Substitutions in a nanobody designed against a type II toxin-antitoxin system RelE/ParE family toxin

Target sequence: MDGGRYSIEIEPEVRLWLENIPAHHYKQVERIADLLAEQPTTLDEPHSRHLGGKLRELRFRLGDAHQRITYWLAPGRRVVLLTVFRKTRMREQAEVDRAHAAQRWCEAEHEAAAGHDLYSRDLKENR

Starting nanobody, numbered sequentially along the chain: QVQLQESGGGLVQPGGSLRLSCAASGTSVRNAPLGWYRQAPGKERELVASIRPRDRTFYAESVEGRFTISRDNVKNTLYLQMNSLKPEDTAMYYCRDEVFQSWGQGTQVTVSS

The predicted pose of the binder on its target:
């Protein structure tokens, strides 16, 4: 159980979203995030897709909504959840662009700060 | 229910300025991830600017240095200050709450001689 699992860190956007969805949907997202944490480098379609550069997206359903959470695999065996959006029939380029910006900010903050200015999802944040 | 209402669009000459407003209800703009998008006729909607928690901003390359996104927590309103406007900035402009993925109805900006 030890060497393969990554820690999950959650950017404020995704945390705010998680705090505002129904409890049963939260449990579904938690299960999917756990799957990603256990299989971070090998998770692939239909659950994950590369979006270019260091950016990936986690794909799942919540009821009738096709949900996406963008993420990247950060140094130190960390999965960082960056943005969240619902897939619609419209083109998603704006969401991809926004997620790339979020990833660049996230990476730059680690270079500028002493390491831990991003949130990690844990029991305290989920109370 | 999140509701967003844009205003401040209009007709302006090249080089002019406009400030768009997006009044929010049913949610707070404080620390919310919010964005401005635009769609010109026959084109796909594109991100113009976004503001995220801790006031992290992003601007599309085409507007960098000319547009500024901001929010007023007292008025619960998101703004887009648009300076040095060009004809290619002509579009319907929309604000959006990224968490709830709610859109406003849009406000038209037309930059023409």
């Amino acid at each position: 159980m030890d060497g393969g699992r990554y820690s999950i860190e959650i950017e404020p956007e995704v945390r705010l979203w998680l705090e505002n969805i129904p409890a049963h949907h939260y449990k579904q997202v938690e299960r999917i995030a756990d799957l990603l944490a256990e299989q971070p480098t090998t998770l692939d379609e239909p659950h994950s897709r590369h979006l270019g550069g260091k950016l990936r997206e986690l794909r799942f359903r919540l009821g009738d909504a096709h949900q996406r959470i963008t993420y990247w695999l950060a140094p130190g065996r960390r999965v960082v959840l960056l943005t969240v959006f619902r897939k619609t029939r419209m083109r998603e380029q704006a969401e991809v662009d926004r997620a790339h910006a979020a990833q660049r900010w996230c990476e730059a903050e680690h270079e500028a700060a002493a390491g831990h200015d991003l949130y990690s999802r844990d029991l305290k944040e989920n109370r | 229910q999140v509701q967003l209402q844009e205003s401040g669009g209009g007709l302006v000459q090249p080089g002019g300025s406009l400030r768009l407003s997006c009044a929010a209800s049913g949610t707070s703009v404080r620390n919310a991830p919010l964005g401005w998008y635009r769609q010109a006729p026959g084109k796909e909607r594109e991100l113009v600017a976004s503001i995220r928690p801790r006031d992290r901003t992003f601007y599309a390359e085409s507007v960098e240095g000319r547009f500024t996104i901001s929010r007023d927590n007292v008025k619960n309103t998101l703004y887009l200050q648009m300076n040095s406007l060009k004809p290619e900035d002509t579009a319907m402009y929309y604000c959006r709450d990224e968490v709830f993925q709610s859109w406003g109805q849009g406000t038209q900006v037309t930059v023409s001689s």

No binding was measured; all structures and outcomes below were computed by a predictive model.

1. R56Q replaced a CDR2 arginine that lay against target W105 and formed a salt bridge with target E109. In this variant, predicted recognition of the target was greatly improved over the starting design, and it became the reference. Q56 kept the W105 contact and hydrogen-bonded to E109, while binder R45 lost touch with target M90. A shorter, neutral amide may have fitted this site better than the long, charged arginine.

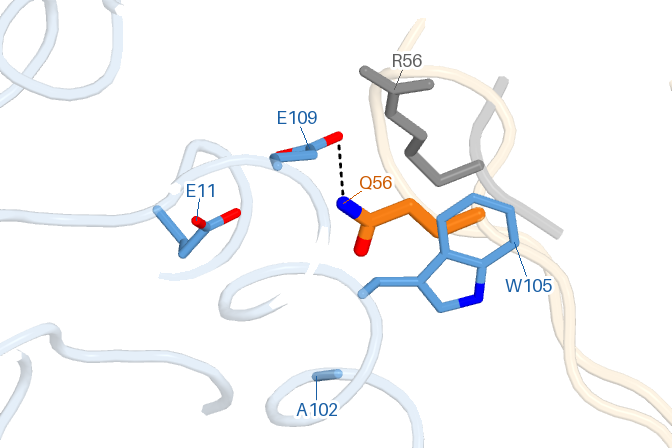
Binder R56Q near target W105 and E109, with the old side chain in gray, the new one in orange and target residues in blue. Each close-up shows one of several predicted models, with close polar atoms joined by dashes; a bond that most other predictions lack is treated as absent in the text.

2. Q56L exchanged the glutamine that touched target W105 and E109 for leucine. Relative to the reference, it greatly weakened the predicted association. L56 still met W105 but could not hydrogen-bond to E109, and binder R52 lost its salt bridge to target E13. A nonpolar side chain probably suited the neighboring carboxylate poorly.

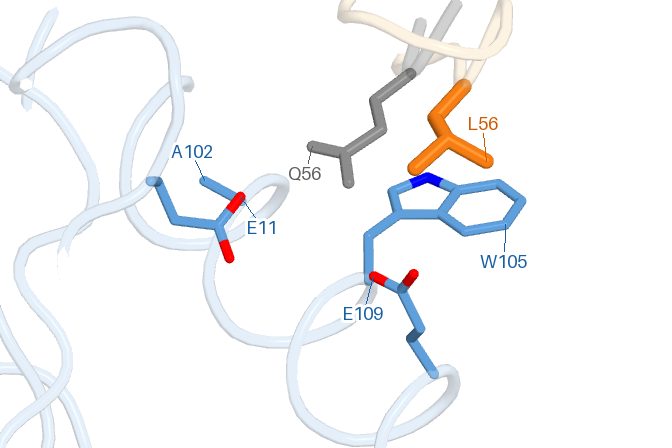
Binder Q56L with target W105 and E109.

3. R52K altered a CDR2 arginine that paired with target E13, hydrogen-bonded to the backbone of target L82, touched target A102 and lay near the like-charged target R98. The model expected binding to fall sharply, and no reliable pose emerged. Charge alone was evidently insufficient in this reference, perhaps because lysine lacks the reach and multiple hydrogen-bond donors of arginine.

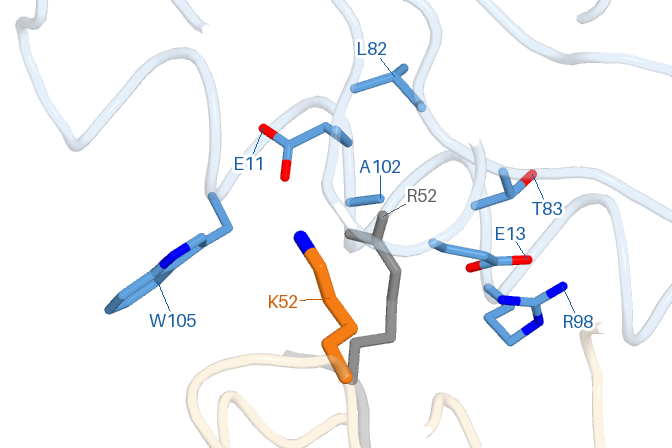
Binder R52K with target E13, L82, R98 and A102.

4. P33D replaced a CDR1 proline resting on target E13. Predicted recognition was poorer than in the reference. D33 formed a salt bridge with target R98 but also sat against E13, so repulsion between the carboxylates, or loss of proline's rigidity, may have outweighed the new pairing.

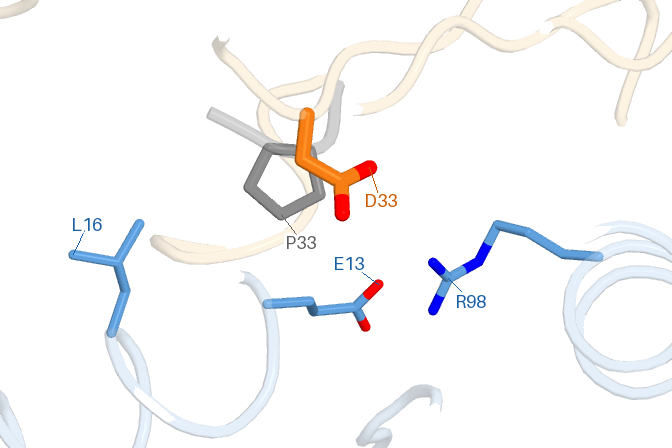
Binder P33D with target E13, L16 and R98.

5. Q56Y put tyrosine in place of the glutamine contacting target W105 and E109. The modelled association was much weaker than that of the reference. Y56 touched both residues and kept a hydrogen bond to E109, but binder R52 gained a contact with W105 and lost its salt bridge to target E13. The hydrogen bond was thus not enough, and the bulky ring may have disturbed the loop.

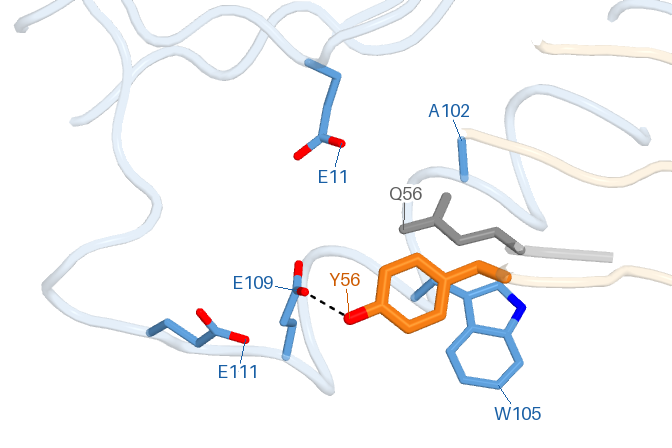
Binder Q56Y with target A102, W105 and E109.

6. F58L changed a CDR2 phenylalanine lying on target D97 and A101. Binding was expected to fall. L58 kept both contacts and added target R98, but the backbone hydrogen bond from binder T57 to target W105 disappeared. A flat ring may have held this stretch against the target helix better than a branched chain.

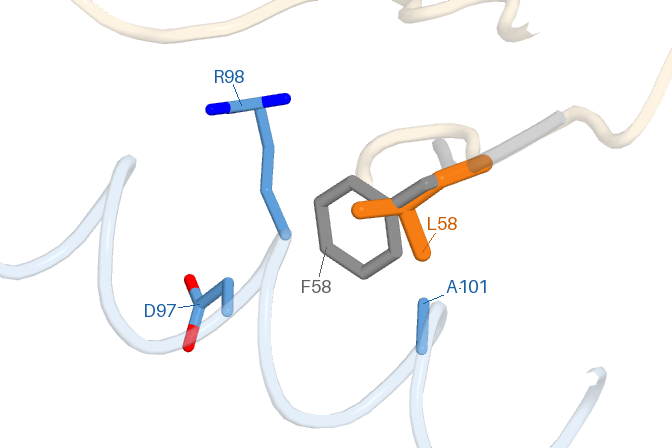
Binder F58L with target D97, R98 and A101.

7. P33E introduced glutamate where the binder's proline met target E13. Predicted recognition was far poorer than in the reference, and the model could not place the nanobody with confidence. Together with P33D, this suggested that an acidic replacement was unwelcome beside E13.

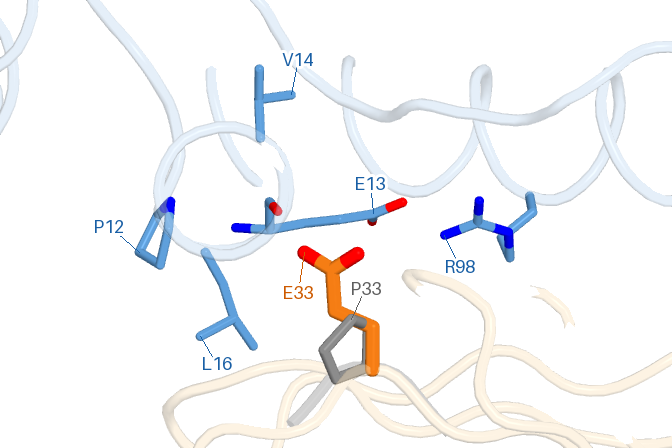
Binder P33E, laid onto the reference pose, with target E13, L16 and R98.

8. F58K substituted lysine for the ring covering target D97 and A101. Relative to the reference, it greatly weakened the predicted association and left the binding mode uncertain. Although lysine could in principle pair with D97, it removed the aromatic surface and may have brought positive charge too near target R98 and R104.

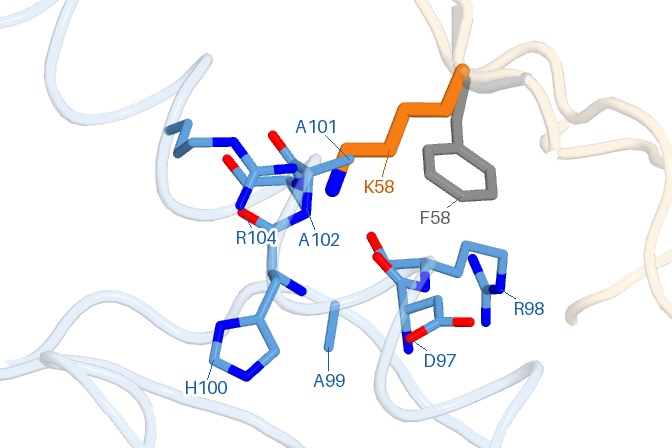
Binder F58K, superposed on the reference pose, with target D97, R98, A101 and R104.

9. R52Y replaced the arginine that engaged target E13, L82 and A102 beside target R98. The model expected a steep fall in binding and found no dependable pose. As with R52K, this reference appeared to rely on the arginine's polar contacts, which tyrosine could not reproduce.

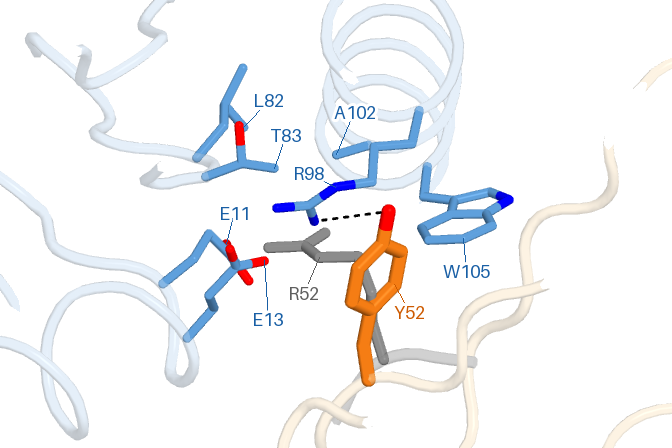
Binder R52Y with target E13, L82, R98 and A102.

10. T57P changed a CDR2 threonine whose backbone hydrogen-bonded to target W105. In this variant, predicted recognition was far below that of the reference. P57 made no lasting target contact, and binder Q56 lost its bond to target E109. Proline restricts the backbone and lacks an amide hydrogen, and it probably distorted this segment.

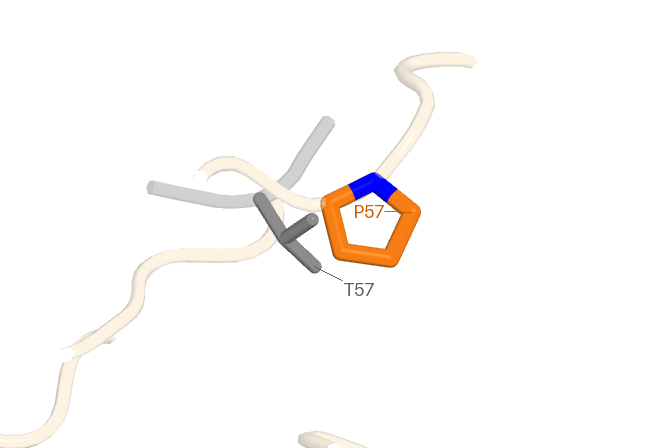
Binder T57P, with no target residue close enough to be drawn.

11. R54V removed a CDR2 arginine that formed salt bridges with target E11 and E109. The computed association weakened greatly relative to the reference. V54 did not engage the target consistently, and the hydrogen bonds from binder Q56 and T57 were lost as well. The arginine had probably anchored the loop between the two acidic residues.

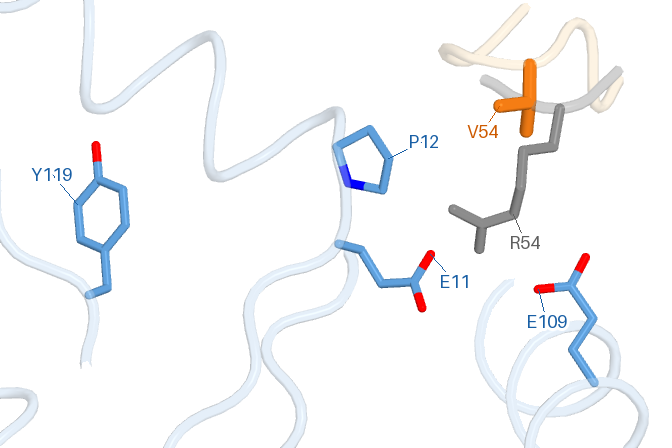
Binder R54V with target E11, P12 and E109.

12. P53L replaced the CDR2 proline that sat against target P12. Binding was expected to drop steeply, and no trustworthy pose was obtained. Leucine may have been too bulky for this close approach to the start of a target helix.

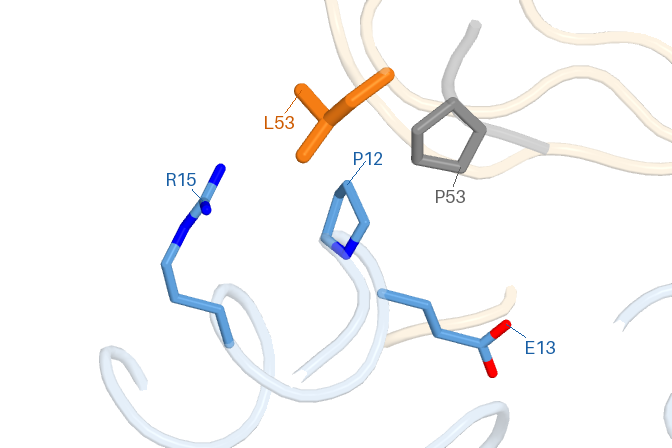
Binder P53L with target P12, E13 and R15.

13. P53M placed methionine at the same contact with target P12. Predicted recognition was poorer than in the reference. M53 still touched P12, so the contacts did not explain the decline, although a flexible chain may have been easier to accommodate than leucine.

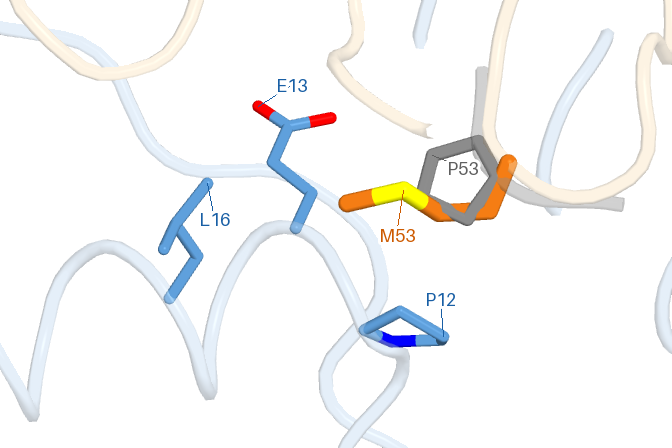
Binder P53M with target P12, E13 and L16.

14. P53V exchanged the proline facing target P12 for valine. It left the predicted association essentially unaltered, and the reference was retained. V53 kept the P12 contact, though binder R52 lost its salt bridge to target E13 along with its proximity to target R98. Across the three substitutions, compact size seemed to matter more than the proline ring itself.

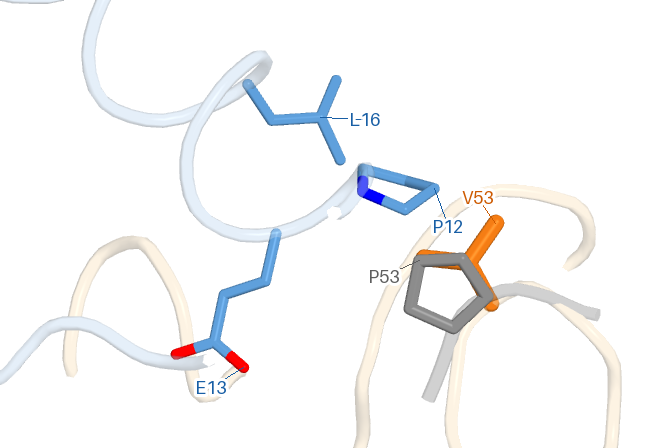
Binder P53V with target P12, E13 and L16.

15. F100D changed a CDR3 phenylalanine that leaned on target N20. The model expected binding to hold, and the reference stayed in place. D100 had no persistent target contact, suggesting that the ring had contributed little.

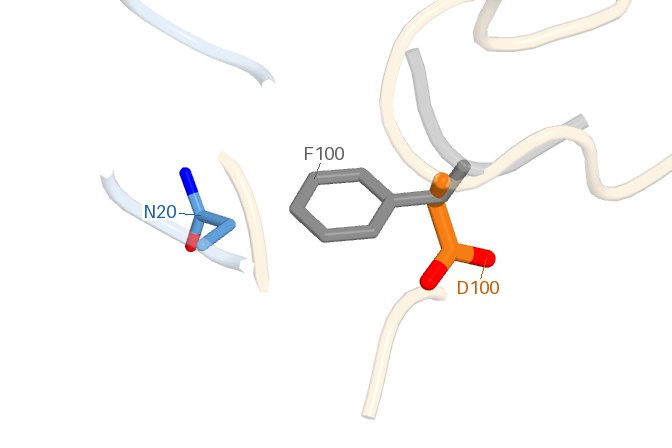
Binder F100D with target N20.

16. Q56F put phenylalanine in place of the glutamine beside target W105 and E109. Predicted recognition was much poorer than in the reference. F56 touched W105 but offered E109 no hydrogen bond. Glutamine had now outperformed arginine, leucine, tyrosine and phenylalanine, plausibly by combining modest size with a neutral polar tip.

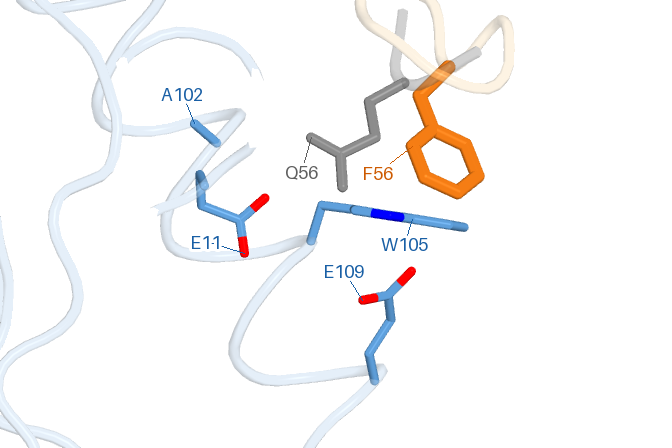
Binder Q56F with target W105 and E109.

17. Q101L replaced a CDR3 glutamine lying along target F85 and R86. Relative to the reference, it greatly weakened the modelled association, and the pose could not be resolved. This target strand may have required a partner capable of hydrogen bonding, as the glutamine had bonded to the R86 backbone in the starting design.

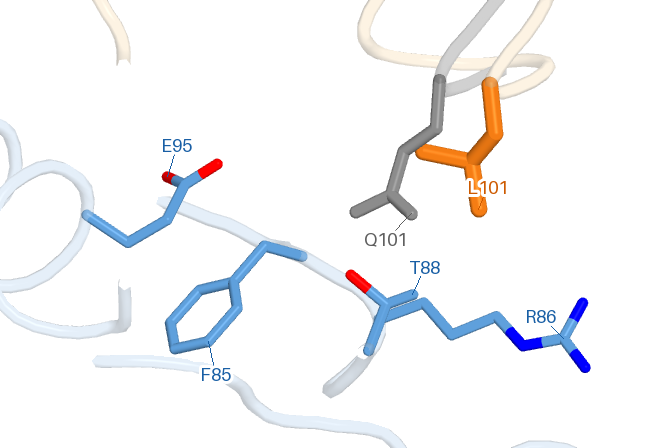
Binder Q101L with target F85, R86 and E95.

18. E98Y altered a CDR3 glutamate that touched target R98 and lay close to the like-charged target E95. Binding was expected to rise, and the variant became the reference. Binder Y98 rested on target E13 and R98, and new hydrogen bonds joined binder Y37 to target E95 and binder Q101 to target Q67. Meanwhile, binder R52 parted from target E13 and R98, and binder T57 lost its bond to target W105. Relief of charge repulsion and added aromatic surface probably accounted for the gain.

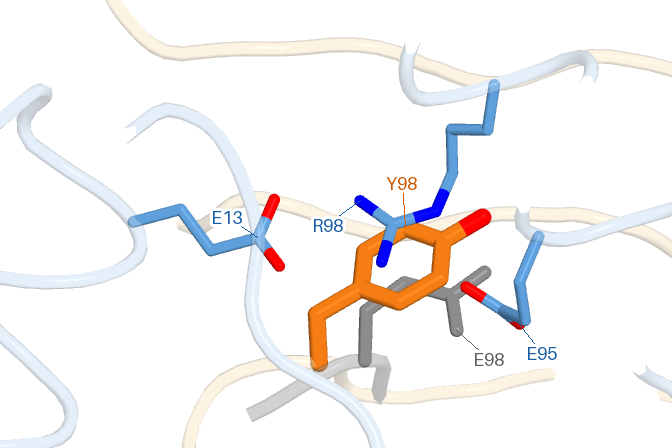
Binder E98Y with target E13, E95 and R98.

19. R52Y was made again, now in the reference carrying E98Y, where the arginine only grazed target A101, A102 and W105. Predicted recognition improved, and the substitution was kept. Y52 hydrogen-bonded to target R98, and binder P33 gained a contact with target L16. The contrast with round 9 suggested that, once the arginine had lost its polar partners, a neutral side chain could take its place and engage R98.

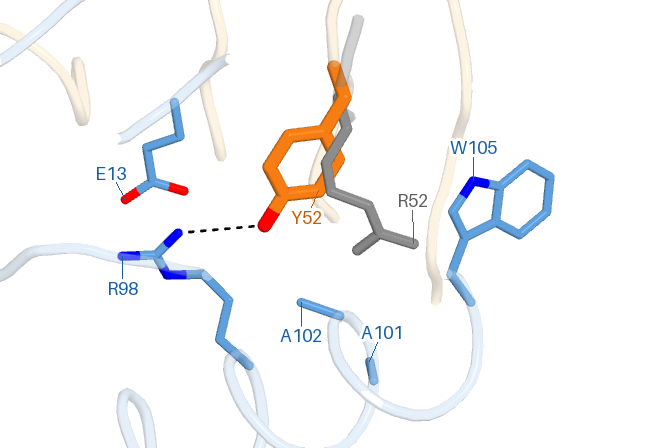
Binder R52Y with target E13, R98, A101, A102 and W105.

The best design combined R56Q, E98Y and R52Y. It was predicted to bind far better than the starting nanobody, with a confidently modelled interface.

Final sequence: QVQLQESGGGLVQPGGSLRLSCAASGTSVRNAPLGWYRQAPGKERELVASIYPRDQTFYAESVEGRFTISRDNVKNTLYLQMNSLKPEDTAMYYCRDYVFQSWGQGTQVTVSS

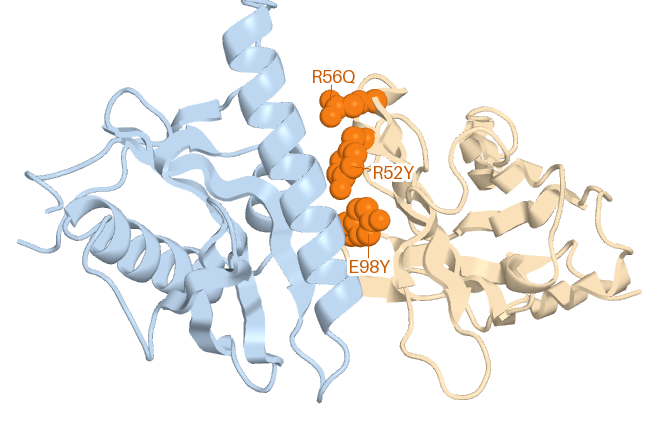
The final complex, with the target in pale blue, the binder in pale orange and the side chains that differ from the start as orange spheres.

The predictions favored neutral aromatic side chains around target R98, which was contacted by binder Y37, L47, Y52 and Y98, with tyrosine at binder position 52 helping only after E98Y. On the same target helix, they favored binder F58 over A101 and the moderately sized, polar Q56 against W105. The target helix bearing P12, E13 and L16 was best met by proline at binder position 33 and a compact proline or valine at 53, with binder V99 also covering L16. Binder Q101 supplied a hydrogen bond to target Q67, and untested salt bridges joined binder E44 to target R91 and binder R96 to target E95. Binder position 100 appeared tolerant.

The predictions disfavored acidic residues at binder positions 33 and 98, larger side chains at 53, nonpolar or bulky ones at 56, loss of the ring at 58 and leucine at 101. They also favored retaining binder R54 and avoiding proline at 57, although both positions were tested only in an earlier reference and neither made a steady target contact in the final complex.